Target, large ribosomal subunit protein uL18: MITKVDRNAVRKKRHARIRKKIFGTTERPRLSVFRSNKHIYAQIIDDTKSATIVSASTLDKEFGLDSTNNIEAAKKVGELVAKRALEKGIKQVVFDRGGYLYHGRVKALADAAREAGLEF

Starting binder, a nanobody of 126 residues: DVQLVESGGGLVQAGGSLRVSCAASGRTFSDLSMGWFRQAPGKEREFVAAISSFGLVTYYADSVKGRFTISRDSAKNTVYLQMNSLKPEDTAVYYCAARERGRYVNQYREESYDYWGQGTQVTVSS

The site lay mainly on two helical stretches of the target, one bearing E72, K75, K76, E79, L80, K83 and L86, the other D111, R114, E115 and A116, with loop residues L65 and G117 alongside. The nanobody approached it through CDR2 and CDR3. Residues are numbered sequentially along each chain, without an antibody numbering scheme. All structures and binding outcomes here were estimated by computation, and none was measured. Each mutant was built on, and compared with, the best design so far, called the template.

The first mutant, R99→K in the binder's CDR3, ranked about level with the starting design. Arginine and lysine each only grazed target E115, although binder Q107 gained a hydrogen bond to the backbone of that residue. Exchanging one positive side chain for another at so loose a contact apparently mattered little, and R99 stayed.

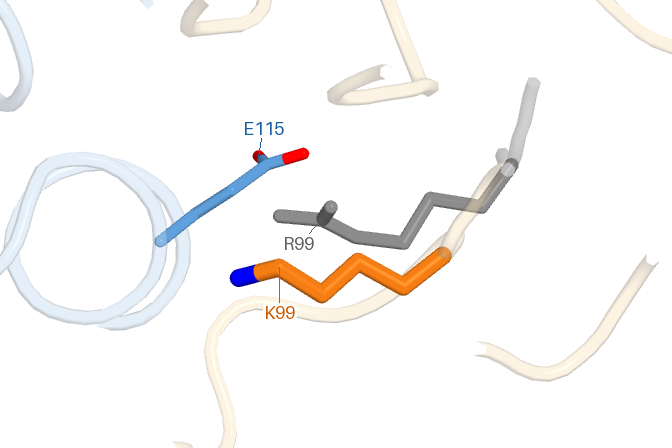
R99→K beside target E115, with the old side chain in gray, the new one in orange and target residues in blue. Dashes in these pictures mark polar contacts in a single prediction; the description keeps to bonds found in a majority of the models.

G102→L, also in CDR3, left computed binding essentially unchanged. The glycine had made only glancing contact with target D111 and E115, whereas the leucine formed a backbone hydrogen bond to E115. Its hydrocarbon side chain found no steady packing beside these acidic residues, which may explain the lack of benefit. The template kept its glycine.

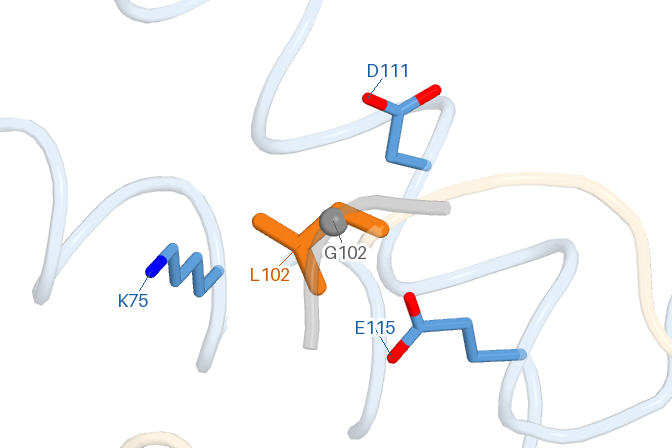
G102→L with target K75, D111 and E115.

In CDR2, L56→I was strongly disfavored by the calculation. Binder L56 had packed against target E79, L80 and K83 while its backbone hydrogen-bonded to E79. With isoleucine, no reliable binding pose emerged. The two side chains are isomers, but isoleucine branches at the β-carbon, next to the backbone, so the result suggested that shape mattered here beyond hydrophobicity.

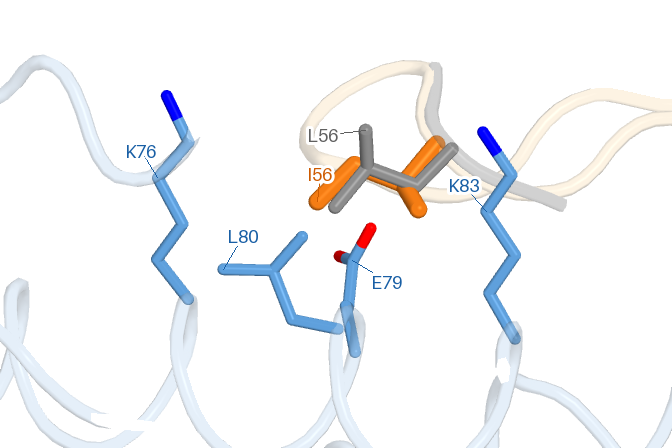
L56→I with target K76, E79, L80 and K83.

L56→V ranked far worse than the template, and again the complex could not be modelled with confidence. Valine is both β-branched and shorter than leucine. It probably could not reproduce the fit against target L80 and the hydrocarbon stems of E79 and K83. Leucine was retained.

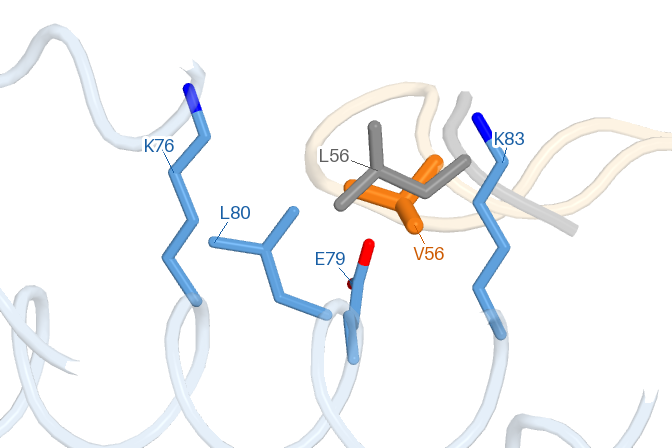
L56→V with target K76, E79, L80 and K83.

With S52→T in CDR2, computed binding went up. Binder S52 had hydrogen-bonded to target E79 and packed against it. Threonine preserved both interactions and also packed against target A116. It carries a hydroxyl as serine does, and its extra methyl group plausibly filled a small space beside the alanine. This mutant became the template.

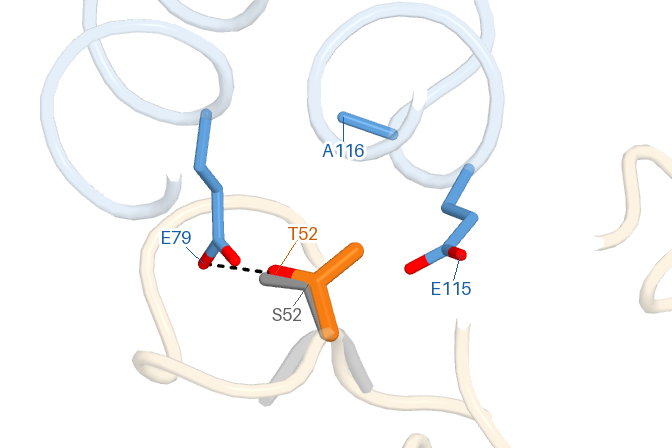
S52→T with target E79, E115 and A116.

The charge reversal R101→D in CDR3 made no appreciable difference to the ranking. Binder R101 had packed against target K75 and E115, with its positive charge close to that of K75. Aspartate formed a salt bridge with K75 but brought its own negative charge near E115, while binder R99 gained a salt bridge to E115. The new attractions may have been offset by the new repulsion and lost packing. The replacement was not carried forward from this mutant.

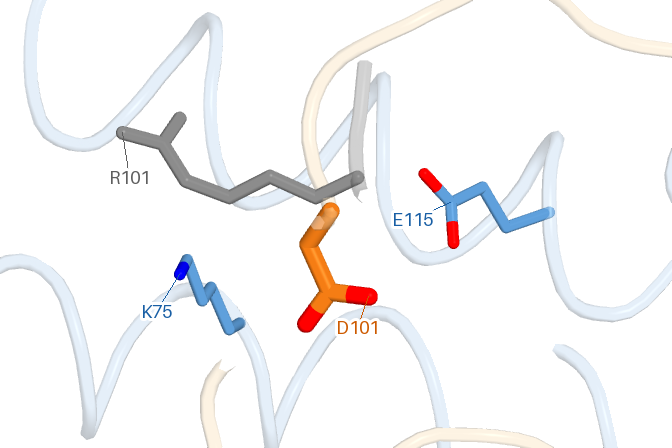
R101→D with target K75 and E115.

G55→A in CDR2 was computed to be highly unfavorable. The backbone of binder G55 had hydrogen-bonded to target E79, and the alanine mutant had no dependable pose. Glycine can adopt backbone angles that are costly for other residues, so the added methyl may have distorted the loop or crowded the target helix. G55 remained.

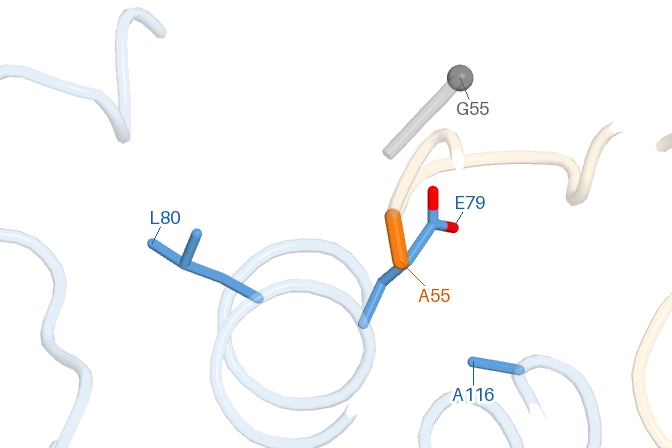
G55→A overlaid on the template's pose, with target E79, L80 and A116.

Q107→R in CDR3 made the modelled interaction stronger. The glutamine had no persistent contact with the target in the template, but arginine hydrogen-bonded to the backbone of target E115, and binder Y59 gained packing against A116. A long side chain tipped with hydrogen-bond donors suits an exposed backbone carbonyl near a helix end. That bond alone may not explain the gain, since Q107 had made one in the R99→K mutant without benefit. The template now carried S52→T/Q107→R.

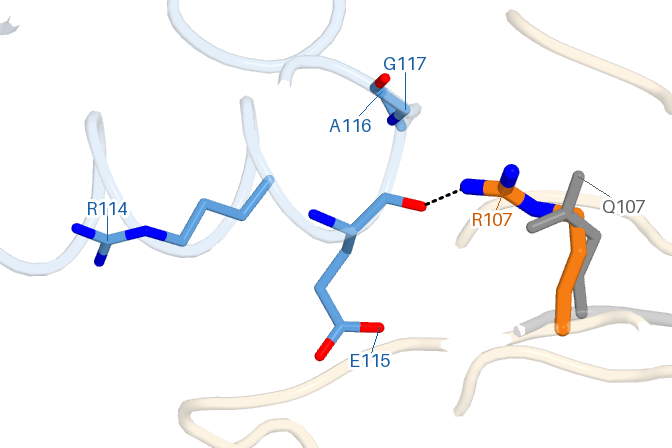
Q107→R with target R114, E115, A116 and G117.

R101→D was then made on this new template, and this time it ranked better. The arginine had still packed against target K75, positive charge beside positive charge. Aspartate removed that pairing, though it lay near the negative E115 and formed no salt bridge to K75. Elsewhere, binder S53 gained a backbone hydrogen bond to target E79. The contacts did not fully explain why the same replacement had been neutral before, but its value evidently depended on the surrounding sequence. D101 joined the template.

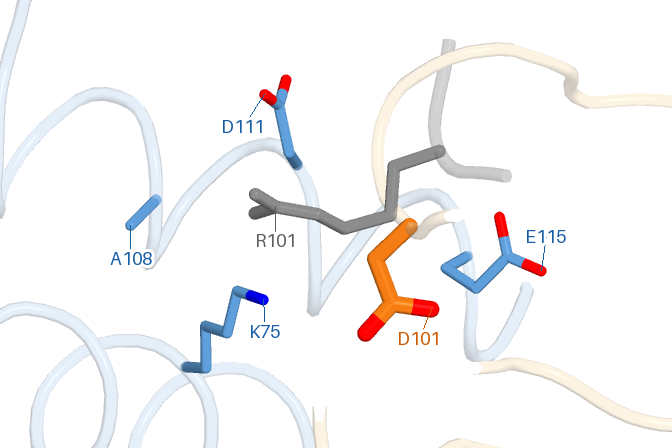
R101→D with target K75, A108, D111 and E115.

The reversion T52→S sent computed binding sharply down. Serine still hydrogen-bonded to target E79 and packed against it, but the contact with A116 disappeared, as did the packing of binder V57 on target L86. This supported the inference that the threonine methyl helped seat CDR2, and T52 was kept.

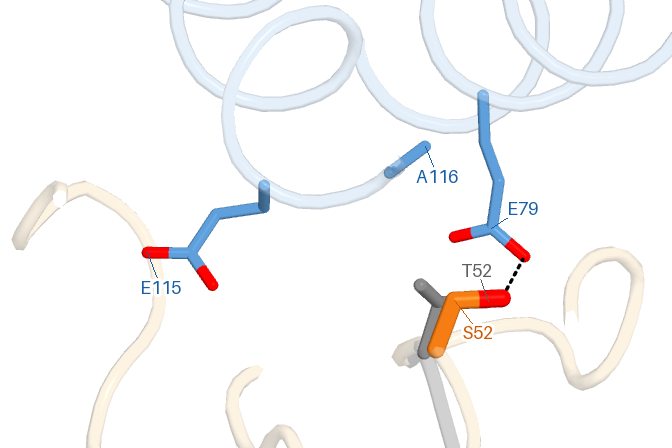
T52→S with target E79, E115 and A116.

V57→I in CDR2 was disfavored by the calculation. Binder V57 had packed against target K83, L86 and A116. Isoleucine held K83 and A116 but lost L86, although binder Y104 picked up contact with target R114. The extra carbon probably disturbed a fit already suited to valine, which stayed.

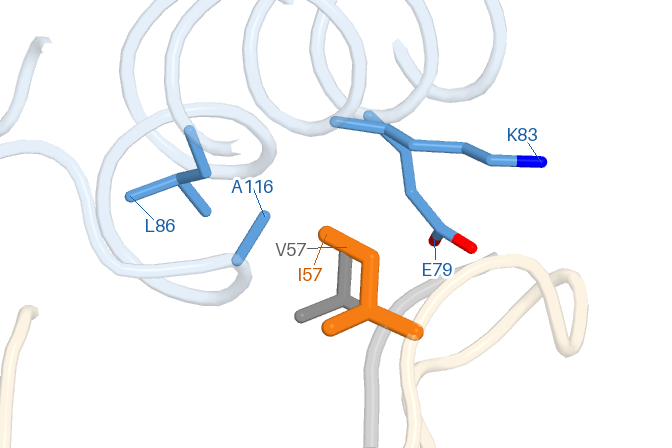
V57→I with target E79, K83, L86 and A116.

For Y59→R, also in CDR2, the modelled interaction got weaker. The tyrosine had packed against target A116 and hydrogen-bonded to its backbone, whereas arginine only brushed L86, A116 and G117. A rigid ring holding a hydroxyl in place seemed better matched to this uncharged patch than a flexible, charged chain. The template was unchanged.

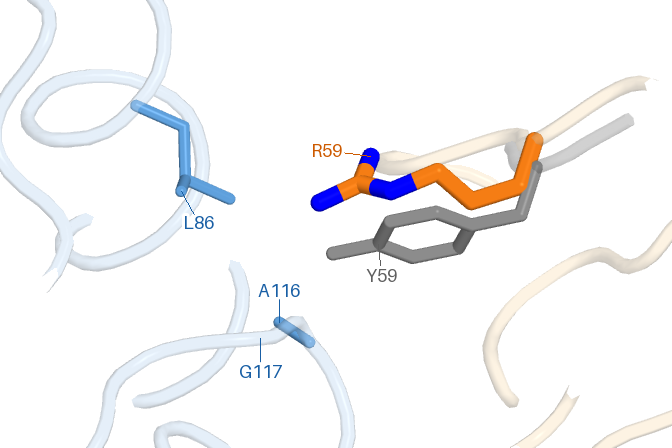
Y59→R with target L86, A116 and G117.

L56→A ranked much worse. Alanine still packed against target E79 and K83, but lost both the contact with L80 and the backbone hydrogen bond to E79. In CDR3, binder R103 gained a backbone hydrogen bond to target E115 and D101 no longer lay close to that charge, yet neither change compensated. Together with the isoleucine and valine mutants, this implied that the position needed leucine's reach as well as its shape, and L56 was kept.

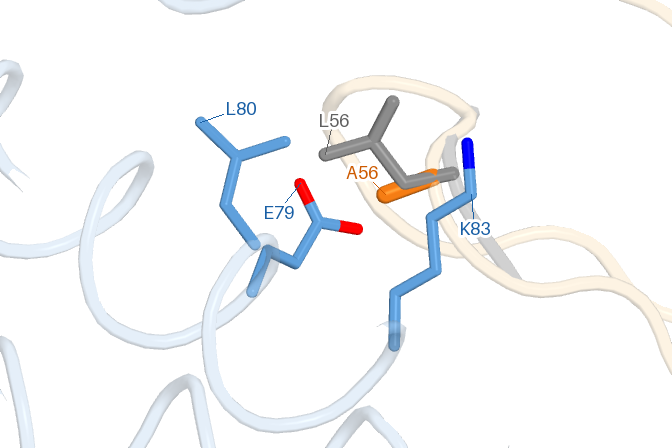
L56→A with target E79, L80 and K83.

The calculation heavily disfavored F54→D in CDR2. Binder F54 had lain across target E72, K75, K76 and E79, with a backbone hydrogen bond to E79. The aspartate mutant yielded no credible pose. Although these target residues are charged, their hydrocarbon stems offer a surface for an aromatic ring. A short carboxylate would cover little of it and could be repelled by the two glutamates. F54 remained.

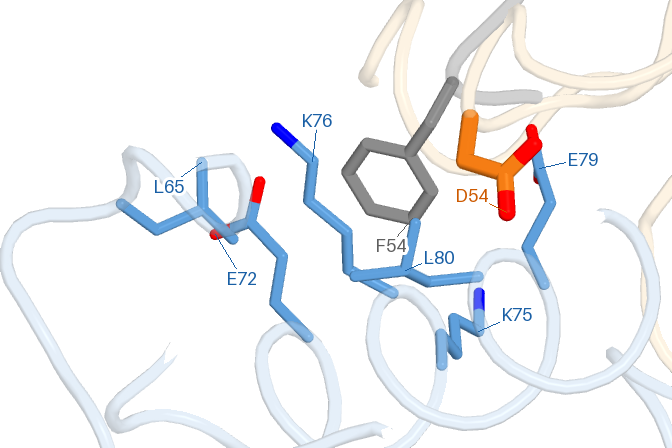
F54→D overlaid on the template's pose, with target L65, E72, K75, K76, E79 and L80.

With R107→L in CDR3, computed binding fell steeply. Leucine packed against target E115, but its side chain could not replace arginine's hydrogen bond to the backbone. Binder Y104 gained packing on target R114, while in CDR2 the S53 bond to E79 and the V57 contact with L86 were lost. R107 therefore appeared to help position the wider interface, and it was retained.

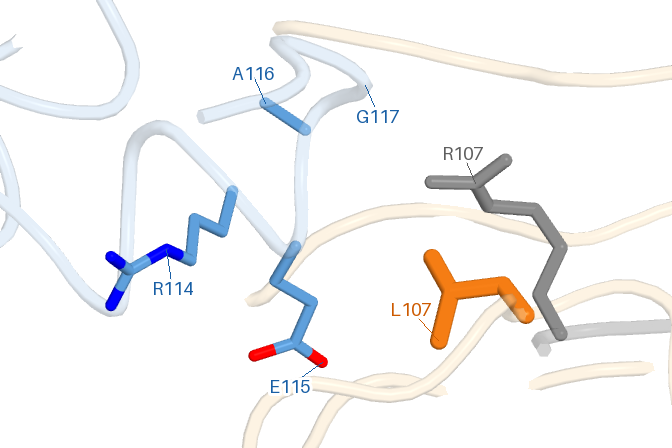
R107→L with target R114, E115, A116 and G117.

The best design overall was S52→T/R101→D/Q107→R, which ranked far better than the start and had a confidently predicted interface. Its model also showed salt bridges from binder D31 to target K75 and from binder R99 to target E115, and a hydrogen bond from binder S33 to E115.

Final sequence: DVQLVESGGGLVQAGGSLRVSCAASGRTFSDLSMGWFRQAPGKEREFVAAITSFGLVTYYADSVKGRFTISRDSAKNTVYLQMNSLKPEDTAVYYCAAREDGRYVNRYREESYDYWGQGTQVTVSS

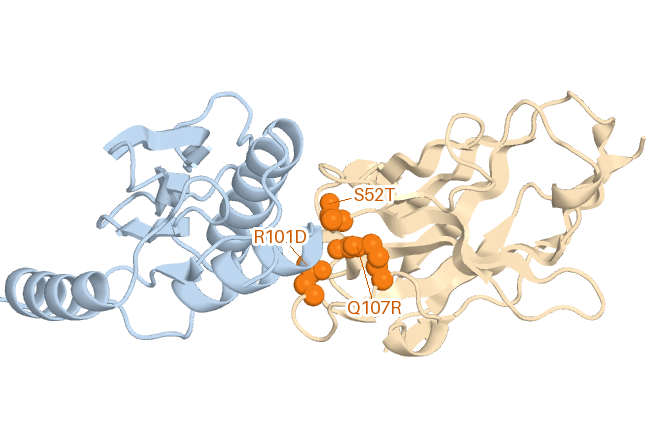
The final complex, with the target in pale blue, the binder in pale orange and the side chains that differ from the start as orange spheres.

For this target, the predictions favored a closely fitted CDR2 that hydrogen-bonded to target E79 through the T52 side chain and the backbone of binder residues 53 to 56. They favored threonine at 52 to reach target A116, an aromatic ring at 54 across the charged helix face, glycine at 55, leucine at 56 against L80, a compact valine at 57 against L86, and tyrosine at 59 for the A116 backbone. In CDR3 they favored arginine at 107, bonded to the backbone of target E115, and, with that arginine present, aspartate over arginine at 101. Positions 99 and 102 tolerated the replacements tried. The changes to avoid, by these calculations, were serine at 52, an acidic residue at 54, a side chain at 55, shorter or β-branched residues at 56, extra bulk at 57, arginine at 59 and a nonpolar side chain at 107.